# Antibody variants against a twin-arginine translocation signal domain-containing protein

The surface covered by this antibody Fv combined exposed strands, neighbouring loops and a helical stretch near the target's C-terminus. The target was a twin-arginine translocation signal domain-containing protein from Alphaproteobacteria. All structures here were predicted, and the changes in binding were computed from them rather than measured.

Target sequence: MTKTQLSRRGFIGATGGALVGAAVMPAALQAAEIPVLHADGIHDDTHALEALFAGRPVQVVRENVVARYENGTVRLINGHYLTSRPVRARSEANVYTGHCTFRVGDGPALPYPELQQLA

Starting design: VH: QVQLVQSGAEVKKPGASVKVSCKASGYTSDADYSHWVRQAPGQGLEWMGRIRPYSGETKYAPRLQDRVTMTRDTSTSTVYMELSSLRSEDTAVYYCARQHLPLAPEEPDYLYWGQGTTVTVSS VL: DVVMTQSPLSLPVTLGQPASISCKSSQSLVHTKRYTMLNWFQQRPGQSPRRLIYKLSNRASGVPDRFSGSGSGTDFTLKISRVEAEDVGVYYCMQDRQSPRTFGQGTRLEIK

The predicted pose of the binder on its target:
Amino acid sequence: MTKTQLSRRGFIGATGGALVGAAVMPAALQAAEIPVLHADGIHDDTHALEALFAGRPVQVVRENVVARYENGTVRLINGHYLTSRPVRARSEANVYTGHCTFRVGDGPALPYPELQQLA
Amino acid sequence: QVQLVQSGAEVKKPGASVKVSCKASGYTSDADYSHWVRQAPGQGLEWMGRIRPYSGETKYAPRLQDRVTMTRDTSTSTVYMELSSLRSEDTAVYYCARQHLPLAPEEPDYLYWGQGTTVTVSS
Amino acid sequence: DVVMTQSPLSLPVTLGQPASISCKSSQSLVHTKRYTMLNWFQQRPGQSPRRLIYKLSNRASGVPDRFSGSGSGTDFTLKISRVEAEDVGVYYCMQDRQSPRTFGQGTRLEIK
């Protein structure tokens, strides 16, 4: 594991004299990476949509696209979505869509997502 | 409008490989799929597989999956189909077809065809 | 694989008369209760295939309205209301409901 130092390094084993401020934790706690929701009908959005349907955050990168989870409802507006499979979702999730298209692979374009119920 | 121009006819011996090209000109879309379909003399059509030129992602007919490879070169708007371990029953005309999938539901779904490439496998 | 079976395999017709071609699939081609993923292609002698019909009954761009498609989830029909000389060729049904896409064996339409 590479270290970027640290400048001050706090070089290790310092015998008296220098105090390094907060030590940089090597496994410094990283936030879980937030998946990108492209909503362009070109990038595969399977992982990001499944995260959204699980109530986890996604990064929405296209202007005018709404994609949010709120109180058991997934709201999708103005997005075009390509997935490699039906989106895995909890059975109780409500879905509201406006001006969207959804496509699994080279299948037909639908105005609503195809969902696969989680166990 | 898109035009598809395929590479020329090939004569091969059993056990060899063949690689057919299909160059697209005119309007193409990153949402397109490129398919390969072959037709043995006097026979019907057989879907071989497809590639998504944007990503290179492929799906092959199970009957051919051990012998077919599809690739693309985005800089030249060209897709390729390579068939290995050729047999006499691989003698056919090989067509590329480009499916222009609309993003909007009201737009038509278009399908364009290349002129075909004759591959003859003979001993 | 979904098996597509056409009949008849050879169809001689008289100019100006109607023609009908049958296609049956081994599985339902209905997708999401909304679309039937059945296509019809025409291949004129010496030419590449040309799509006539997609999603059961939609005519592709430039296809004359004398061509029509109909059917159920497994039984399909292509009709030509009045056969013209330019309609000579082989007609194929094809399903794109499941991978791999599969074609019927073809129906050769000839003028008597």

Numbering is sequential along each chain shown. Antibody residues are marked heavy or light, and all others belong to the target. Each design added one mutation to the baseline, meaning the best design up to that point, and was compared with it.

## Heavy CDR1 and CDR2 against the target loops

The first design carried heavy R52G. The arginine had rested against target I42 and hydrogen-bonded to its backbone. The predicted effect was strongly negative. No reliable binding pose emerged, so there were no new contacts to interpret. Glycine has no side chain to reach the target and makes a loop more flexible, and either could have mattered.

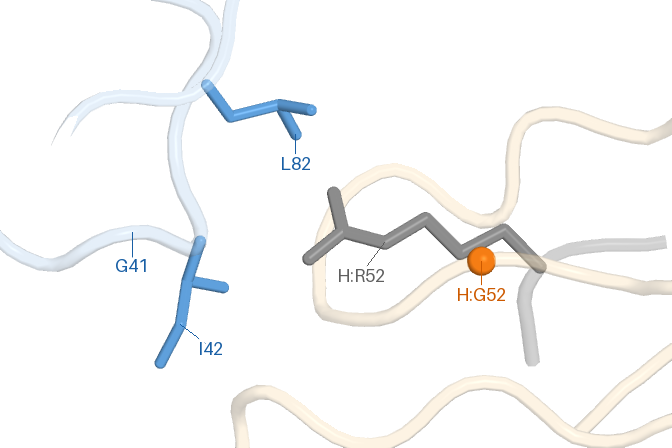
Heavy R52G near target G41, I42 and L82, with the old side chain in gray, the new residue in orange and target residues in blue. Throughout, dashed lines are the polar contacts of just the one model drawn; only those that persist from model to model count as bonds in the text.

Heavy R50Y replaced an arginine that formed a salt bridge with target D106. This also had a large negative predicted effect, and the antibody could not be placed with confidence. Tyrosine cannot offer an aspartate the opposite charge, and its rigid ring may have fitted poorly where a flexible side chain had been.

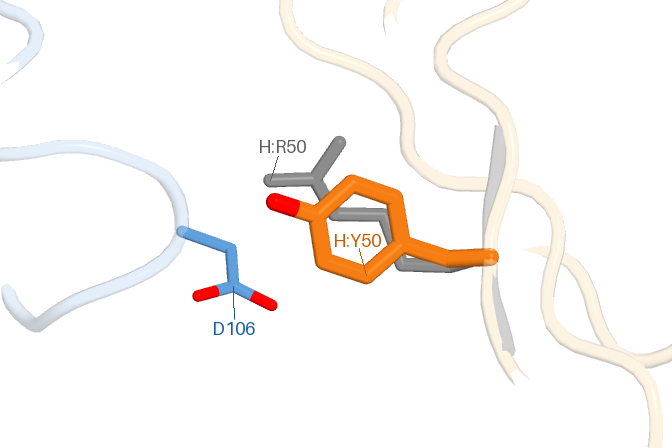
Heavy R50Y beside target D106, with the variant superimposed on the earlier pose.

Next came heavy Y33K, at a tyrosine that lay against target G105 and D106 and hydrogen-bonded to the G105 backbone. The effect on predicted binding was sharply negative, again leaving the pose uncertain. A lysine near an aspartate can look attractive, but heavy R50 and R52 already supplied positive charge in this area. Trading a packing surface for further charge was probably unfavorable.

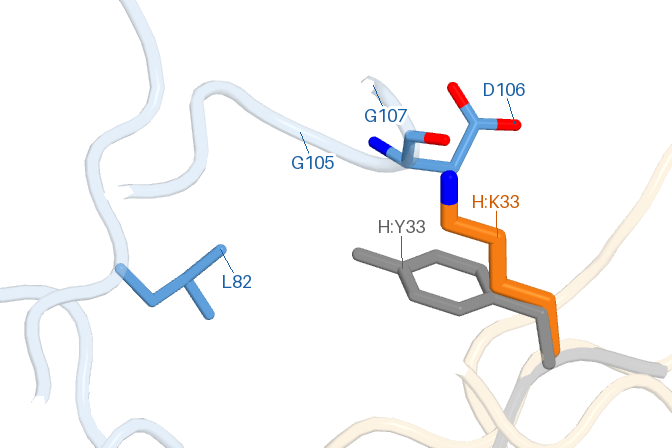
Heavy Y33K overlaid on the earlier pose, with target L82, G105, D106 and G107.

## Heavy CDR3 on the strands and light CDR1 at P108

Heavy L103I changed a leucine whose contact was a backbone hydrogen bond to target T101. The predicted effect was positive, and this design became the baseline. Isoleucine kept the hydrogen bond and added packing against target H80, perhaps because branching closer to the backbone presented its nonpolar surface better.

Elsewhere, heavy L101 gained contact with target D106, and light R34 with target P111. Heavy R52 stopped packing against I42, and heavy R50 lost its salt bridge to D106. That bridge alone therefore seemed unlikely to explain the heavy R50Y result.

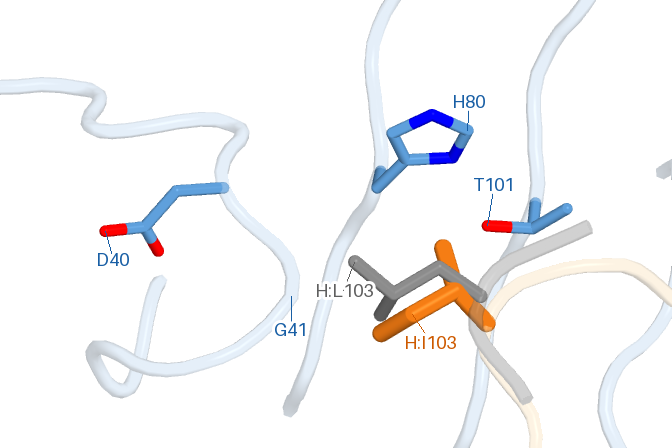
Heavy L103I with target D40, G41, H80 and T101.

With heavy I103 in place, light M37W altered a methionine that touched target P108. The predicted effect was negative by a wide margin. Tryptophan still met P108, and heavy H35 and R50 gained contacts with D106. However, heavy I103 lost its hydrogen bond to T101, light Y35 came off P108, and light R34 came off P111. The bulky ring may have shifted how the whole Fv sat.

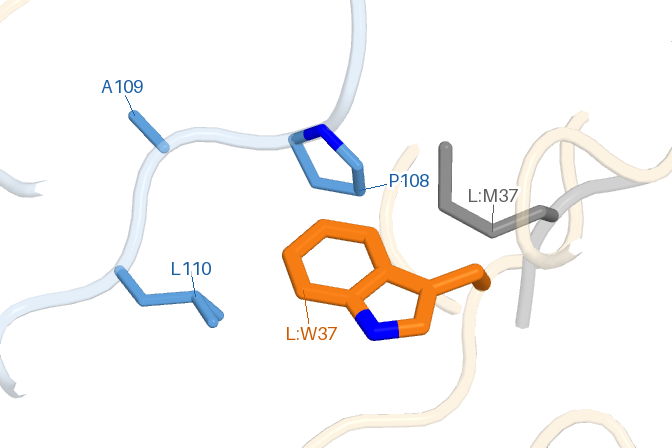
Light M37W next to target P108, A109 and L110.

Heavy A104G removed the methyl group from an alanine that only grazed target T101. A strongly negative predicted effect followed, with no dependable pose. So faint a contact did not explain the loss. One possibility is that glycine loosened heavy CDR3, whose backbone had to line up with the target strand.

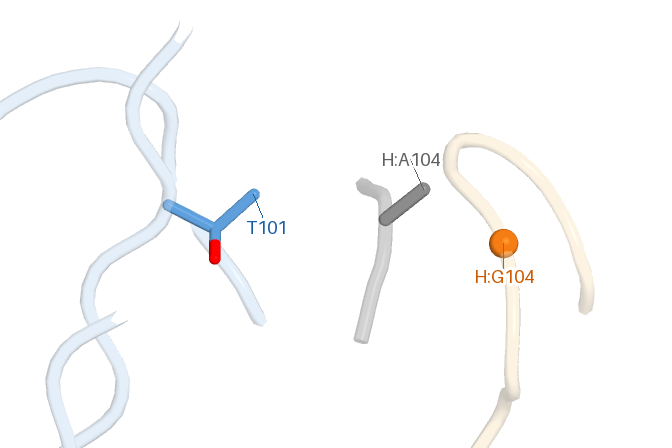
Heavy A104G and target T101, with the variant placed on the earlier pose.

In the same loop, heavy P102L replaced a proline that made only marginal contact with target R103 in this baseline. Here too the predicted effect was heavily negative and the pose unresolved. The cause was probably conformational, since proline restricts the backbone in a way that leucine cannot.

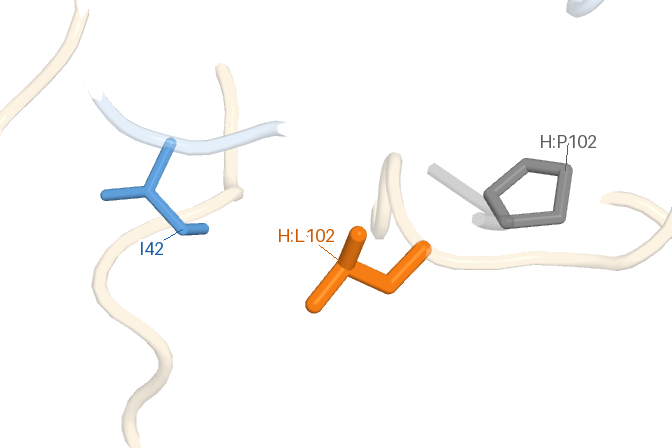
Heavy P102L superimposed on the earlier pose, shown with target I42.

## Light CDR1 around P108 and L110

Light H31Y changed a histidine that contacted target P108, L110 and E114 and hydrogen-bonded to E114. Its predicted effect was positive, so it joined heavy L103I in the baseline. Tyrosine gave up E114, kept P108 and L110, and reached L118. The larger aromatic ring plausibly covered this nonpolar patch better.

The heavy chain also adjusted, which may have contributed. Heavy R50 and K59 formed salt bridges with target D106, heavy Y33 moved its hydrogen bond from G105 to D106, and heavy L101 lost its D106 contact.

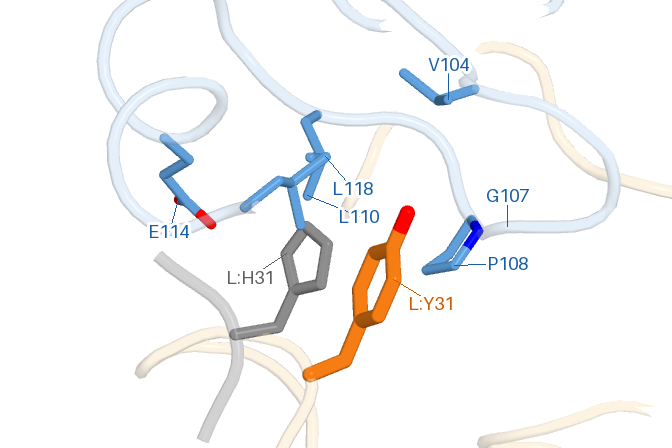
Light H31Y among target V104, G107, P108, L110, E114 and L118.

Light M37W was then tried on this baseline, where the methionine still sat against target P108. Once more the predicted effect was strongly negative. Tryptophan touched G107 as well as P108, but light K33 lost its packing against Q117, and light Y35 lost its hydrogen bond to the A109 backbone. In both backgrounds, the extra bulk appeared to cost neighbouring residues their contacts.

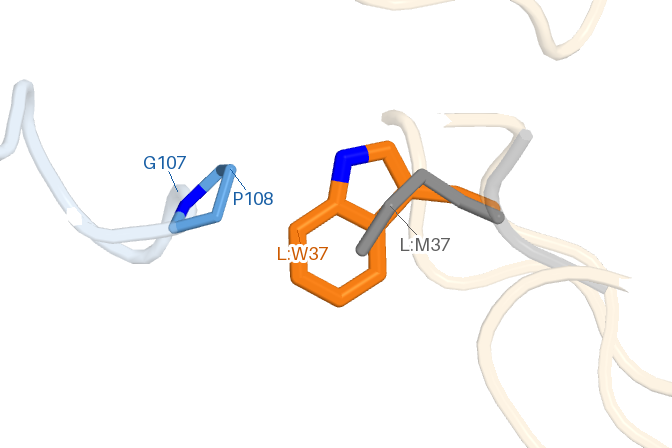
Light M37W beside target G107 and P108.

The next design, light Y35S, replaced a tyrosine that lay across target P108 and L110 and hydrogen-bonded to the A109 backbone. The predicted effect was large and negative. Serine barely reached L110, and the antibody adopted a different pose. The ring had probably helped to seat the light chain, a job for which serine was too short despite its hydroxyl.

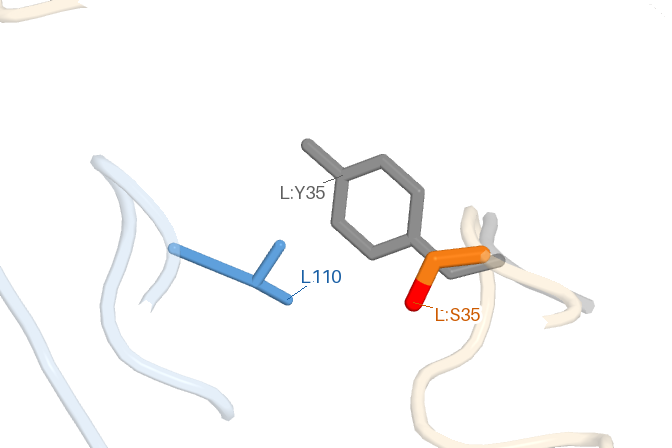
Light Y35S near target L110, with the earlier antibody overlaid on the new pose.

Light Y31I exchanged the tyrosine covering target P108, L110 and L118 for a branched aliphatic residue. This mutation had a negative predicted effect, so tyrosine stayed. Isoleucine held P108 and L118 but missed L110, suggesting that the patch needed breadth as well as hydrophobicity. Light T32 gained contact with E114, but light Y35 lost its bond to A109, and heavy R52 came close to the like-charged target R103.

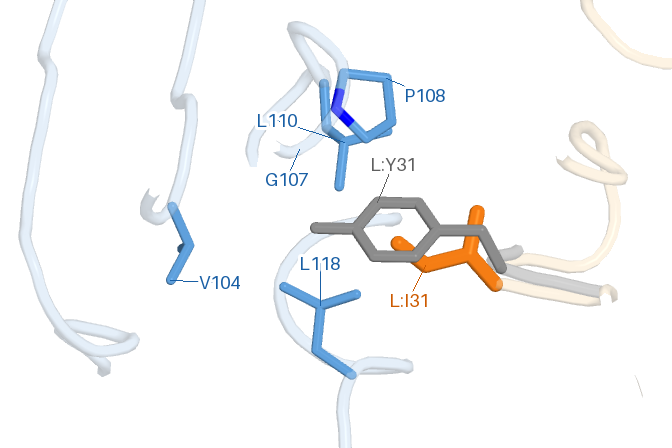
Light Y31I with target V104, G107, P108, L110 and L118.

## Heavy CDR1 beside D106

Heavy Y33L changed a tyrosine that by now hydrogen-bonded to target R103 and D106 and packed against D106. The predicted effect was positive, and the mutation was carried into the baseline. Leucine kept only the packing, while heavy R52 left the I42 backbone to contact L82, hydrogen-bond to the G105 backbone and form a salt bridge with D106. Light Y35 lost its bond to A109.

The smaller side chain probably made room for that arginine. Unlike the lysine tried on the starting design, leucine offered nonpolar packing without adding charge.

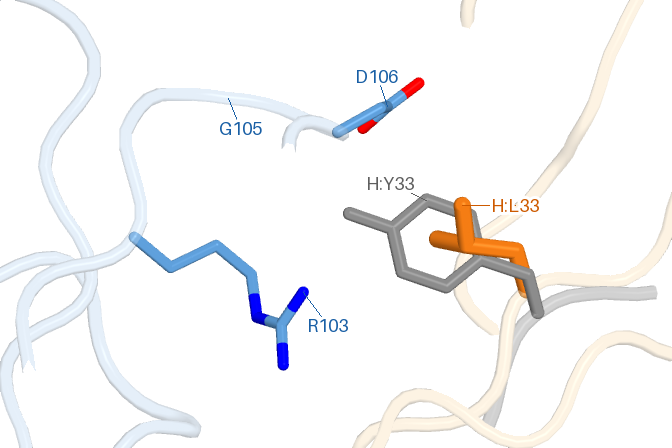
Heavy Y33L alongside target R103, G105 and D106.

## Light CDR1 at the helix

Light R34T replaced an arginine that leaned on target E114 and formed a salt bridge with it. The predicted effect was about neutral, and the baseline stood. Threonine hydrogen-bonded to E114 through its backbone and side chain, which may have offset the lost charge pairing.

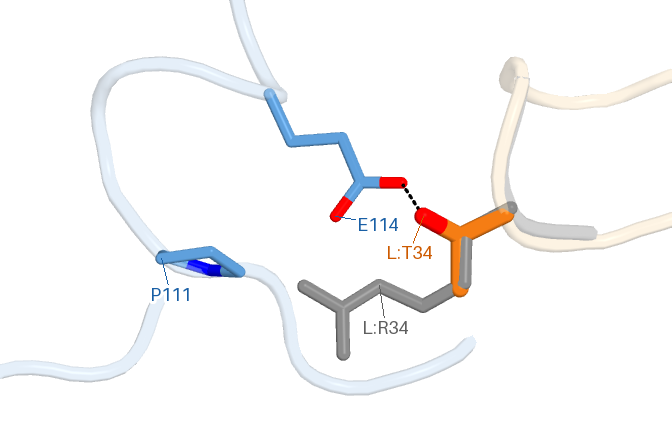
Light R34T near target P111 and E114.

Light R34S put serine in place of the same E114-paired arginine. Predicted binding was again essentially unchanged, and arginine was retained. Serine bonded to E114 as threonine had, and heavy Y54 gained a hydrogen bond to target H43. A small hydroxyl side chain apparently served about as well as a charged one here.

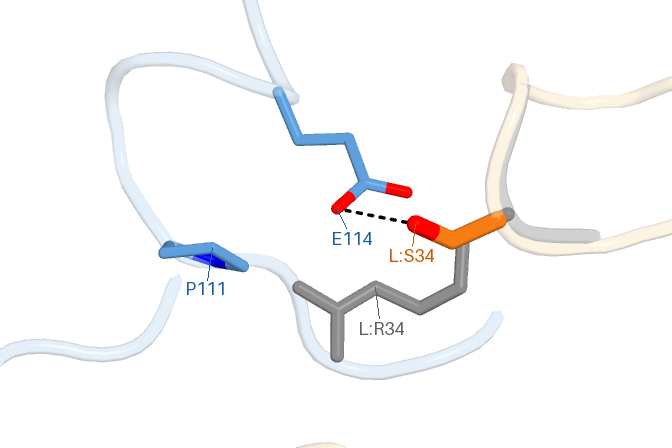
Light R34S with target P111 and E114.

## The interface as a whole

The best design combined heavy Y33L + heavy L103I + light H31Y, and its predicted effect relative to the start was strongly positive.

Final design: VH: QVQLVQSGAEVKKPGASVKVSCKASGYTSDADLSHWVRQAPGQGLEWMGRIRPYSGETKYAPRLQDRVTMTRDTSTSTVYMELSSLRSEDTAVYYCARQHLPIAPEEPDYLYWGQGTTVTVSS VL: DVVMTQSPLSLPVTLGQPASISCKSSQSLVYTKRYTMLNWFQQRPGQSPRRLIYKLSNRASGVPDRFSGSGSGTDFTLKISRVEAEDVGVYYCMQDRQSPRTFGQGTRLEIK

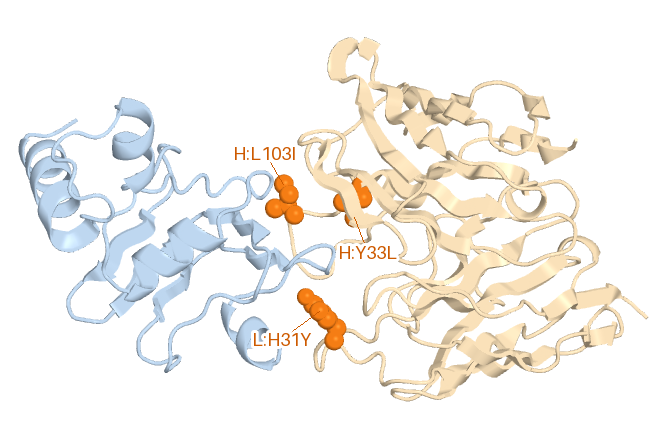
The final complex, with the target in pale blue, the antibody in pale orange and the side chains changed by heavy Y33L + heavy L103I + light H31Y as orange spheres.

Around target D106, the predictions favored arginines at heavy 50 and 52, with a medium-sized nonpolar residue at heavy 33. Heavy D30 and Y54 covered nearby I42, though neither was varied. Along the strands, the preferred heavy CDR3 made backbone hydrogen bonds to T101 and R103 and set heavy I103 against H80, with heavy P102 and A104 probably holding its shape.

On the nonpolar patch of target P108, L110 and L118, the predictions favored tyrosines at light 31 and 35 and a slender methionine at light 37. Light 34 was more tolerant, accepting arginine, threonine or serine as a polar partner for E114.

The changes to avoid, by these predictions, were loss of either heavy CDR2 arginine at the interface, lysine at heavy 33, mutations likely to loosen heavy CDR3, removal of the rings at light 31 or 35, and tryptophan at light 37.